# Designing a nanobody against dihydroorotate dehydrogenase

The target, dihydroorotate dehydrogenase from Gammaproteobacteria: MYHLIYCTCPDQETAERIARQLISDKLAACVNILPGVSSIYEWQGQIEIAQEHLLLIKSQESLYATIETAIKALHPYQLPEIIAVAIERGSAEYLKWIDSCLSTD

The starting nanobody, numbered sequentially along its chain: DVQLVESGGGLVQAGGSLRLSCAASGFTFSSFNMYWGRQAPGKGREWVSGILSDGSYAAYASSVKGRFTISRDNAKNTLYLQMNNLKPEDTALYYCARPSDGPFGPRYWGQGTQVTVSS

Backbone model:
């Protein structure tokens, strides 16, 4: 099962660091980095806003735990946003390319 | 109060080794991932290496991979960085850091220990 994994980062340097590590370790086929994300949340009774970068990580279910472990070691938050959704459909050739990029070991 | 106190820096010739220590207090050290960063003169902070709270996984910047080893001793509340085959480019103020408490919030870092590598 293919996964699209979401992870937010506080800045471009963190986003690139995580993306490069995941690609280099063959844990992801591709990582998109989207700047300009406004995260709105409640902190200590106040609604706050943070400017962040969003990673869209293309991988598969079997690697999720390893990806989460790697991101946690690279991330400046103790509780980084790491959530996955199953890719219900994709073009067969693209999904096959994802397989060719990923570690099987 | 969260306190992080680095030590072990100094002047070393290229190719040499140093071992940095970071003594942690004011929080449950074994519950937090930890990392080392550095700041060279006139440059921004650079992430160097990170390690999970239980020590089961460590990651490294490409510039130091194979030369530096991060480790931790949770019984002593201490984080370590073994730096081998040092290069002049490694000259920087090295600091340990603790992640923010949640998905947001401030990070904590120490004052740092200076490492100077001569050619």
């Amino acid at each position: 099962m293919y996964h699209l994994i979401y992870c937010t980062c506080p800045d471009q340097e963190t986003a690139e660091r995580i993306a490069r590590q995941l690609i280099s370790d063959k844990l992801a086929a591709c990582v998109n980095i989207l700047p300009g994300v406004s995260s709105i949340y409640e902190w200590q009774g106040q609604i706050e806003i943070a400017q962040e970068h969003l990673l869209l990580i293309k991988s598969q279910e079997s690697l999720y735990a390893t990806i989460e472990t790697a991101i946690k070691a690279l991330h400046p938050y103790q509780l980084p946003e790491i959530i996955a959704v199953a890719i219900e459909r994709g073009s067969a050739e693209y999904l096959k390319w994802i397989d060719s990029c990923l570690s099987t070991d | 109060d969260v306190q992080l106190v680095e030590s072990g820096g100094g002047l070393v010739q290229a190719g040499g080794s140093l071992r940095l220590s970071c003594a942690a207090s004011g929080f449950t050290f074994s519950s937090f991932n930890m990392y080392w960063g550095r700041q060279a003169p006139g440059k921004g902070r650079e992430w160097v290496s990170g390690i999970l709270s239980d020590g089961s996984y460590a990651a490294y910047a490409s510039s130091v991979k194979g030369r530096f080893t991060i480790s931790r001793d949770n019984a002593k509340n201490t984080l370590y960085l073994q730096m081998n085959n040092l290069k002049p480019e490694d000259t920087a103020l090295y600091y340990c850091a603790r992640p923010s408490d949640g998905p947001f919030g401030p990070r904590y870092w120490g004052q740092g220990t200076q490492v100077t590598v001569s050619s």

All structures and binding effects described here are computed, not measured.

1. What happens with N33->L, L52->W and Y57->N, when N33 hydrogen-bonds to target K72 and Q78, L52 rests on target K72 and A73, and Y57 covers target T69, A70 and A73? Computed binding drops sharply, and the starting nanobody remains the working design. No reliable pose emerges, so the contacts cannot show which mutation is responsible.

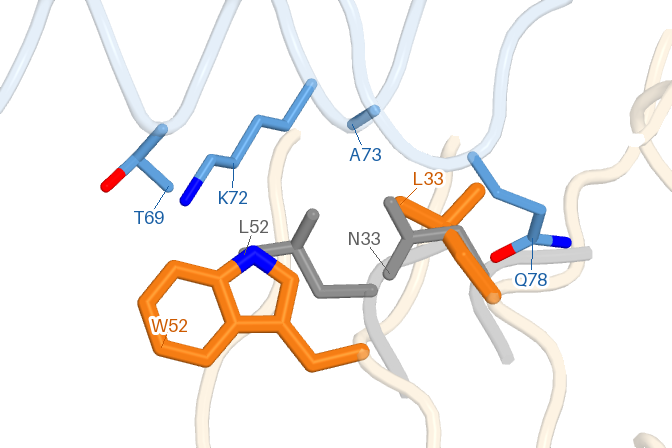
L52->W and N33->L, with old side chains gray, new ones orange, and target T69, K72, A73 and Q78 blue. Only one of the repeated predictions is pictured each time, with dashes for its possible hydrogen bonds; the text goes by what most predictions agree on, which may be fewer bonds.

2. Binder Y57 lies along the target helix at T69, A70 and A73, and binder A59 touches its L74, so how do Y57->W and A59->M fare? They are predicted to be very harmful and are dropped. The variant cannot be placed with confidence; the larger side chains may crowd the helix.

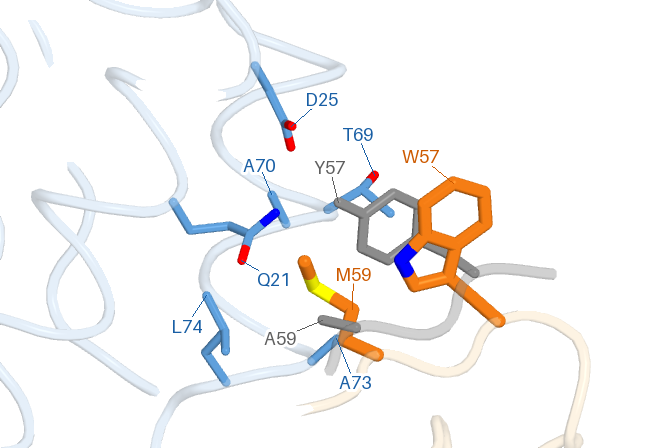
A59->M and Y57->W beside target Q21, D25, T69, A70, A73 and L74.

3. What if Y57->W, on that same helix, comes with L52->I, where leucine meets target K72 and A73? This pair is also predicted to impair binding greatly and is discarded. The pose is again uncertain. Tryptophan at 57 is the shared suspect, although it is never tested alone.

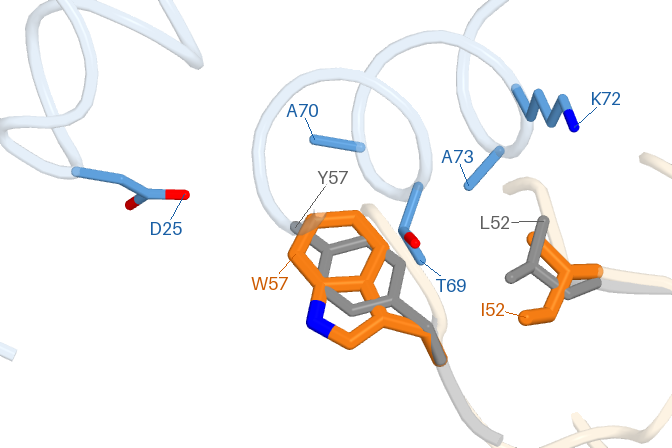
Y57->W and L52->I near target D25, T69, A70, K72 and A73.

4. What follows from F32->Y, P103->I and R107->Y, whose original residues touch target Q78, L79 and P76, respectively? Computed binding goes down, so the working design stays. Without a dependable pose, the contacts offer no explanation.

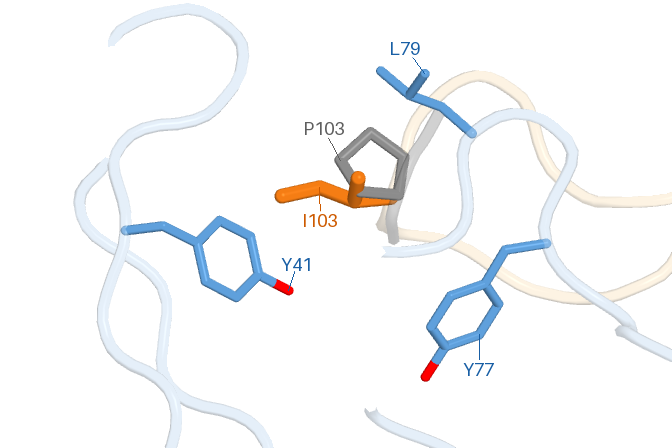
P103->I with target Y41, Y77 and L79.

5. How about P103->I with R107->F, again replacing the residues against target L79 and P76? The variant is predicted to diminish binding and is set aside. Its placement is unsure too. The binder's CDR3 loop may need proline's stiffness or arginine's polarity, but the two effects are not separated.

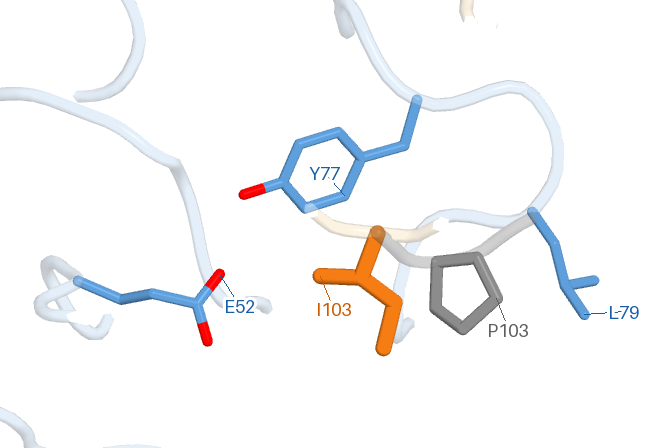
P103->I with target E52, Y77 and L79.

6. Binder F32 leans on target Q78, while binder G102 only grazes target Y77, Q78 and L79, so what do F32->Y and G102->K do? They are predicted to improve binding, and both enter the working design. Y32 keeps the contact with target Q78, and K102 lies against target W43 and forms a salt bridge with target E48. Elsewhere, binder K65 pairs with target D25, and binder P103 leaves target L79. Lysine plausibly helps by offering a hydrocarbon stem to the ring and a positive tip to the acid, though neither mutation is isolated.

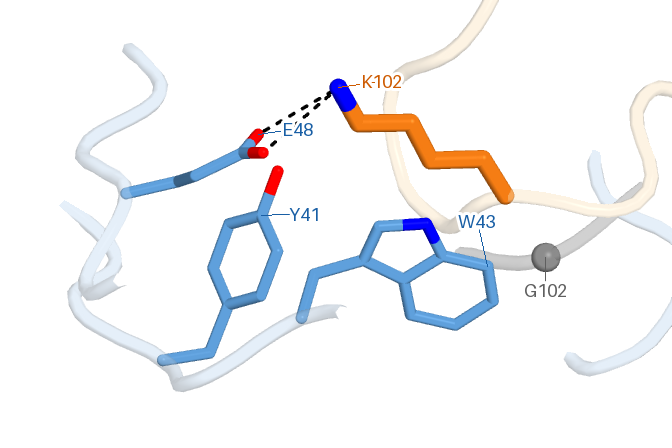
G102->K with target Y41, W43 and E48, the old binder laid onto the new pose.

7. What comes of Y35->V and F104->L, where Y35 brushes target H75 and P76, and F104 sits among target S39, Y41, A50, E52 and Y77? The pair is predicted to be harmless but no real gain, and is not kept. V35 has no lasting contact, while L104 retains all those neighbours except S39. Binder K102 adds packing against target E48, but hydrogen bonds from binder N33 to target K72, and from binder S100 to target P76 and Q78, disappear. An aromatic ring at 104 seems dispensable.

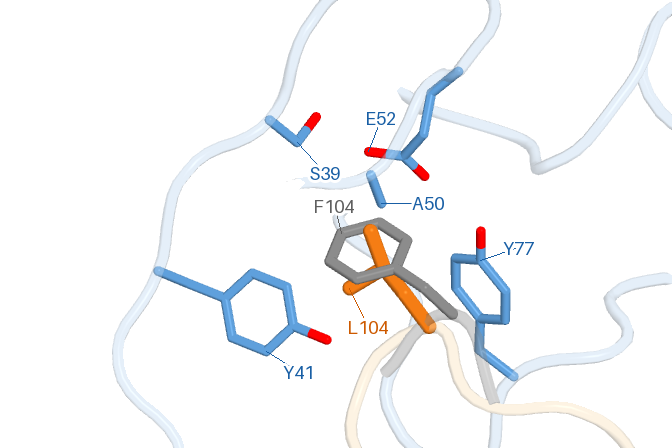
F104->L among target S39, Y41, A50, E52 and Y77.

8. And S31->D, S53->N and F104->R, given that S31 bonds through its backbone to target Q78, S53 has no regular partner, and F104 occupies the site just described? The modelled interface improves, and all three mutations are carried forward. D31 and N53 behave like their predecessors, while R104 keeps the ring's neighbours and adds salt bridges to target E52 and E81. Binder K102, N33 and S100 show the same gain and losses as in the previous variant. Charge pairing in a partly acidic pocket is the likeliest benefit, though the other mutations may contribute.

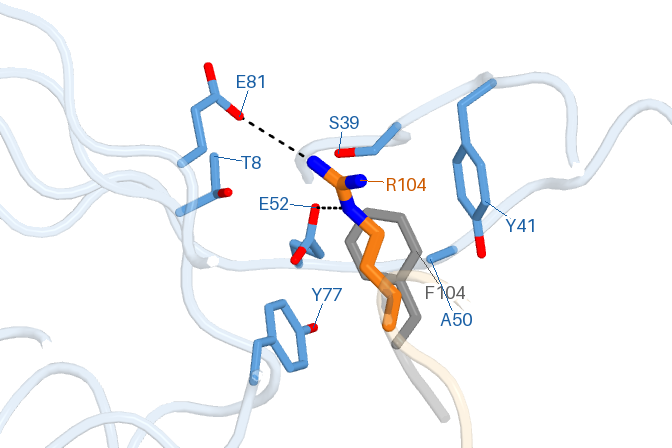
F104->R among target T8, S39, Y41, A50, E52, Y77 and E81.

9. Binder Y35 now just skims target P76, and binder P106 makes no consistent contact, so what should we expect of Y35->F and P106->G? Together they are predicted to boost binding, and both join the working design. F35 settles against target H75 and P76, while G106 still has no steady partner. Losing the hydroxyl may let the ring sit closer, or glycine may relax CDR3.

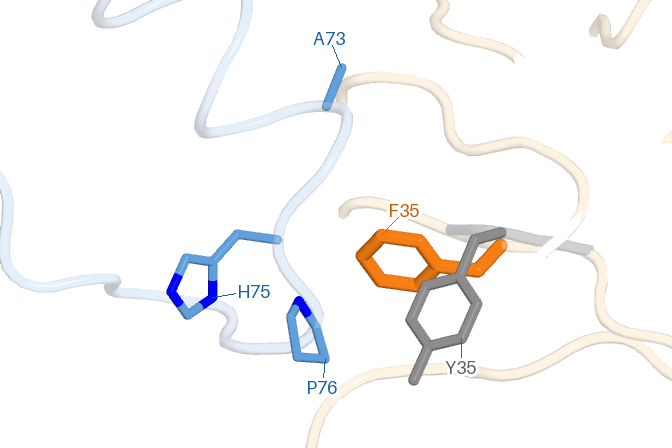
Y35->F beside target A73, H75 and P76.

10. What is the effect of L52->V and R104->F, when L52 touches target K72 and A73, and R104 pairs with target E52 and E81? The modelled interface deteriorates severely, and neither mutation stays. V52 keeps the same neighbours. F104 fills the pocket and bonds through its backbone to target Y77, but the salt bridges vanish, as does packing of binder A59 on target A73 and binder K102 on target E48. The lost charge is a likely cause, possibly compounded by the shorter valine.

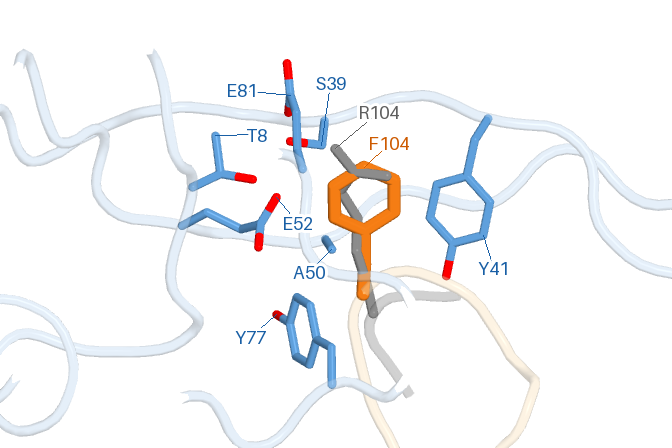
R104->F among target T8, S39, Y41, A50, E52, Y77 and E81.

11. How do Y32->H and R104->N play out, replacing the ring on target Q78 and the arginine in the acidic pocket? They are predicted to be harmful and are not adopted. H32 still meets target Q78, while N104 touches target P10 and hydrogen-bonds with target Q51 and Y77. The earlier hydrogen bonds of binder N33 and S100 return, but binder D31 loses its bond to target Q78, and binder A59 and P103 their packing on target A73 and W43. Neutral hydrogen bonds apparently do not replace arginine's reach and charge, though H32 may share the blame.

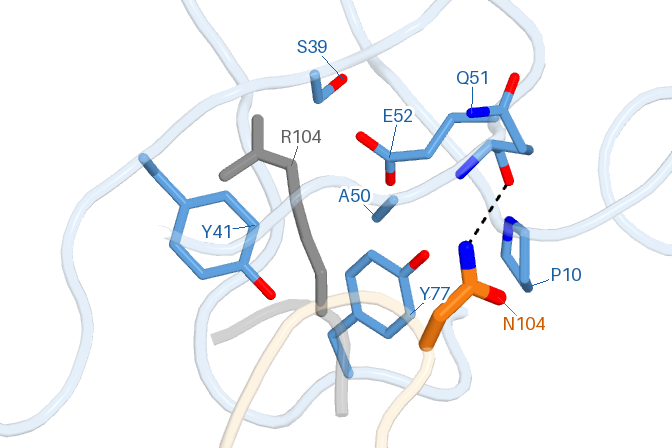
R104->N with target P10, S39, Y41, A50, Q51, E52 and Y77.

12. With binder L52 and Y57 on the target helix from T69 to A73, and binder R107 on target P76, where do L52->F, Y57->Q and R107->Y lead? Computed binding falls steeply, leaving the working design unchanged. F52 additionally reaches target T69, Y107 stays on target P76, and binder R104 gains a hydrogen bond to target T8. Q57, however, hardly reaches even T69 on the helix, suggesting that losing tyrosine's broad face outweighs the additions.

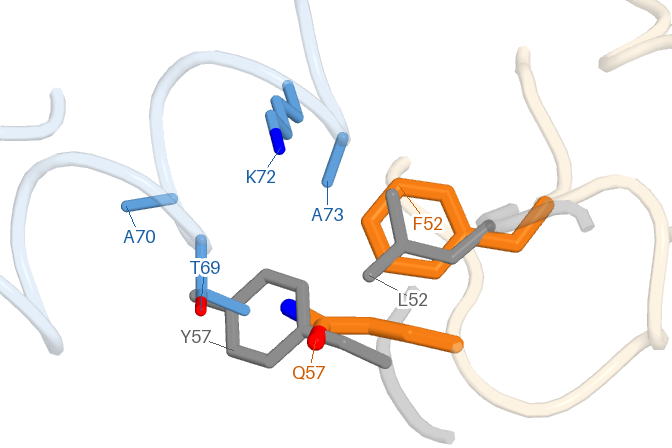
L52->F and Y57->Q against target T69, A70, K72 and A73.

13. What about Y57->H and P103->L, where Y57 spans target T69, A70 and A73, and P103 touches target Y41 and W43, bonding to the former through its backbone? The pair is predicted to diminish binding greatly and is rejected. H57 retains only target T69. L103 adds target L79 but loses the backbone bond. Binder R104 bonds to target T8, and binder K102 stops packing against target E48. Reduced helix coverage, a looser CDR3, or both could be responsible.

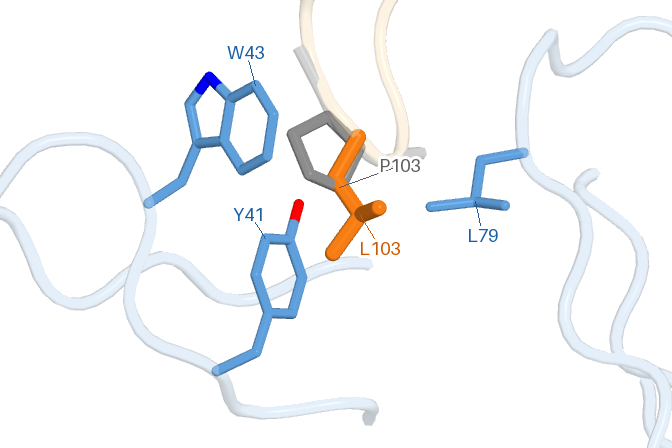
P103->L beside target Y41, W43 and L79.

14. What results from Y32->F, at the contact with target Q78, plus R104->F, at the salt bridges to target E52 and E81? Computed binding goes far down, and the working design stands. F32 still touches target Q78, but F104 keeps only target Y41, A50 and Y77, and binder K102 loses its packing on target E48. A second large loss involving R104->F, with a different companion, strengthens the case for arginine.

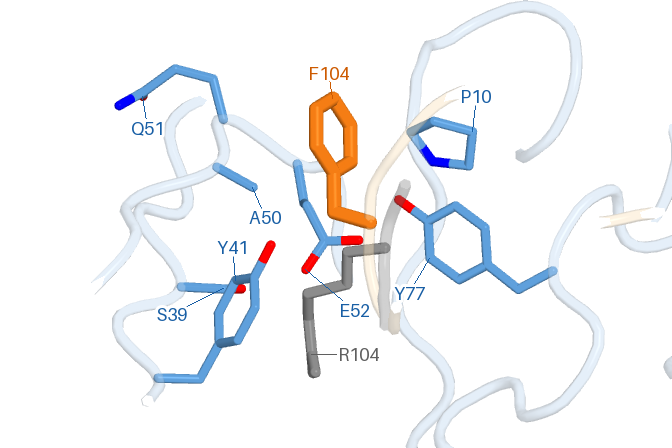
R104->F with target P10, S39, Y41, A50, Q51, E52 and Y77.

15. How does the binder respond to F35->Y, L52->V and P103->I, which replace residues lying on target H75 and P76, K72 and A73, and Y41 and W43, respectively? The modelled interface deteriorates greatly, so none is retained. Y35 hydrogen-bonds to the backbone of target H75 but leaves P76. V52 and I103 keep their neighbours, though I103 lacks the backbone bond to target Y41. Binder N33 loses its bond to target Q78, and binder A59 and K102 their packing on target A73 and E48. These scattered losses suggest a shifted fit that cannot be traced to one mutation.

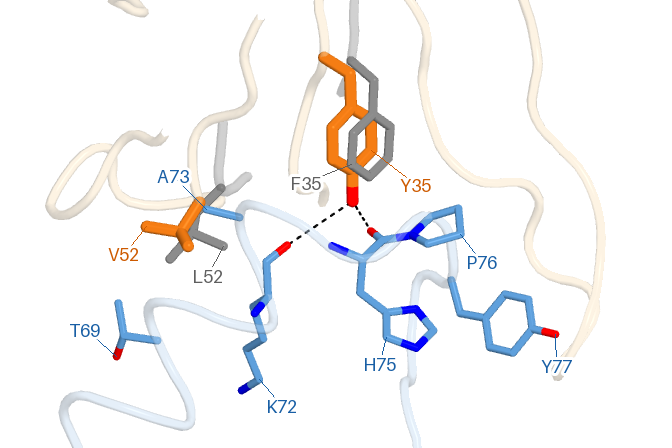
F35->Y and L52->V near target T69, K72, A73, H75, P76 and Y77.

16. Binder Y32 rests on target Q78 and binder N33 bonds to it through the backbone, so what do Y32->I and N33->S bring? They are predicted to impair binding severely and are left out. I32 scarcely reaches target Q78, and S33 has no stable contact. The larger original side chains probably help hold CDR1 against this target loop.

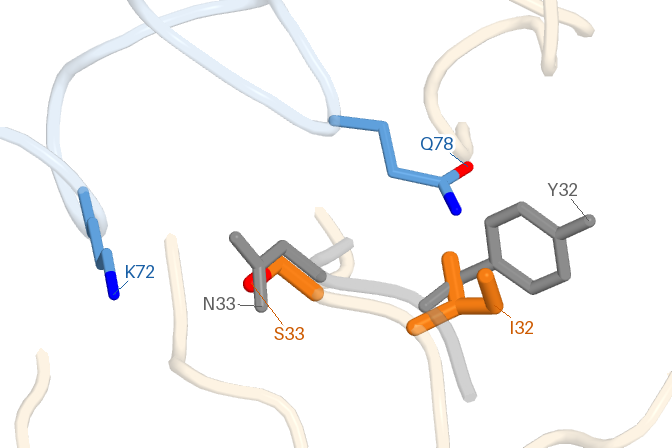
N33->S and Y32->I with target K72 and Q78.

The best design is variant 9, which carries S31->D, F32->Y, Y35->F, S53->N, G102->K, F104->R and P106->G. Its interface is modelled with confidence, and its predicted binding is far better than that of the starting nanobody.

Its sequence: DVQLVESGGGLVQAGGSLRLSCAASGFTFSDYNMFWGRQAPGKGREWVSGILNDGSYAAYASSVKGRFTISRDNAKNTLYLQMNNLKPEDTALYYCARPSDKPRGGRYWGQGTQVTVSS

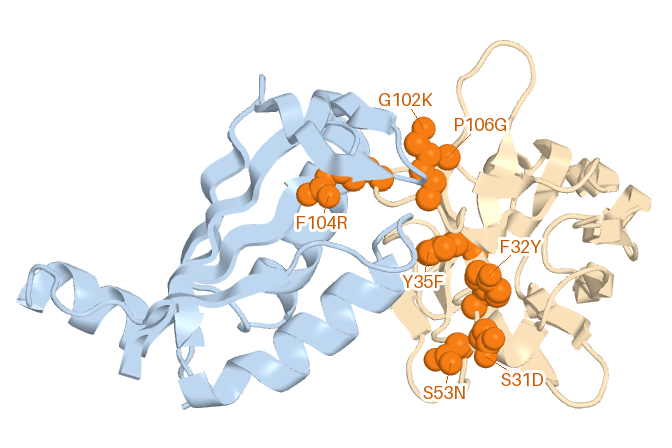
The whole final complex, with the target pale blue, the binder pale orange, and side chains that differ from the start as orange spheres.

What, then, does this target want? In CDR3, the predictions favor long, positively charged side chains: lysine at 102 against target W43 and E48, and arginine at 104 reaching target E52 and E81. Between them they favor proline at 103, on target Y41 and W43.

Along the target helix from T69 to L74, they favor the binder's original hydrophobic surface of W47, L52, Y57 and a small A59. Against the target loop from H75 to Q78, they favor phenylalanine at 35, tyrosine at 32 and backbone hydrogen bonds from binder D31 and N33, supported by binder P99 and R107.

The predictions argue against removing the charge at 104, swapping P103 for a branched side chain, resizing Y57, or replacing L52 or N33. Because every variant combines mutations, these preferences remain inferences from recurring patterns.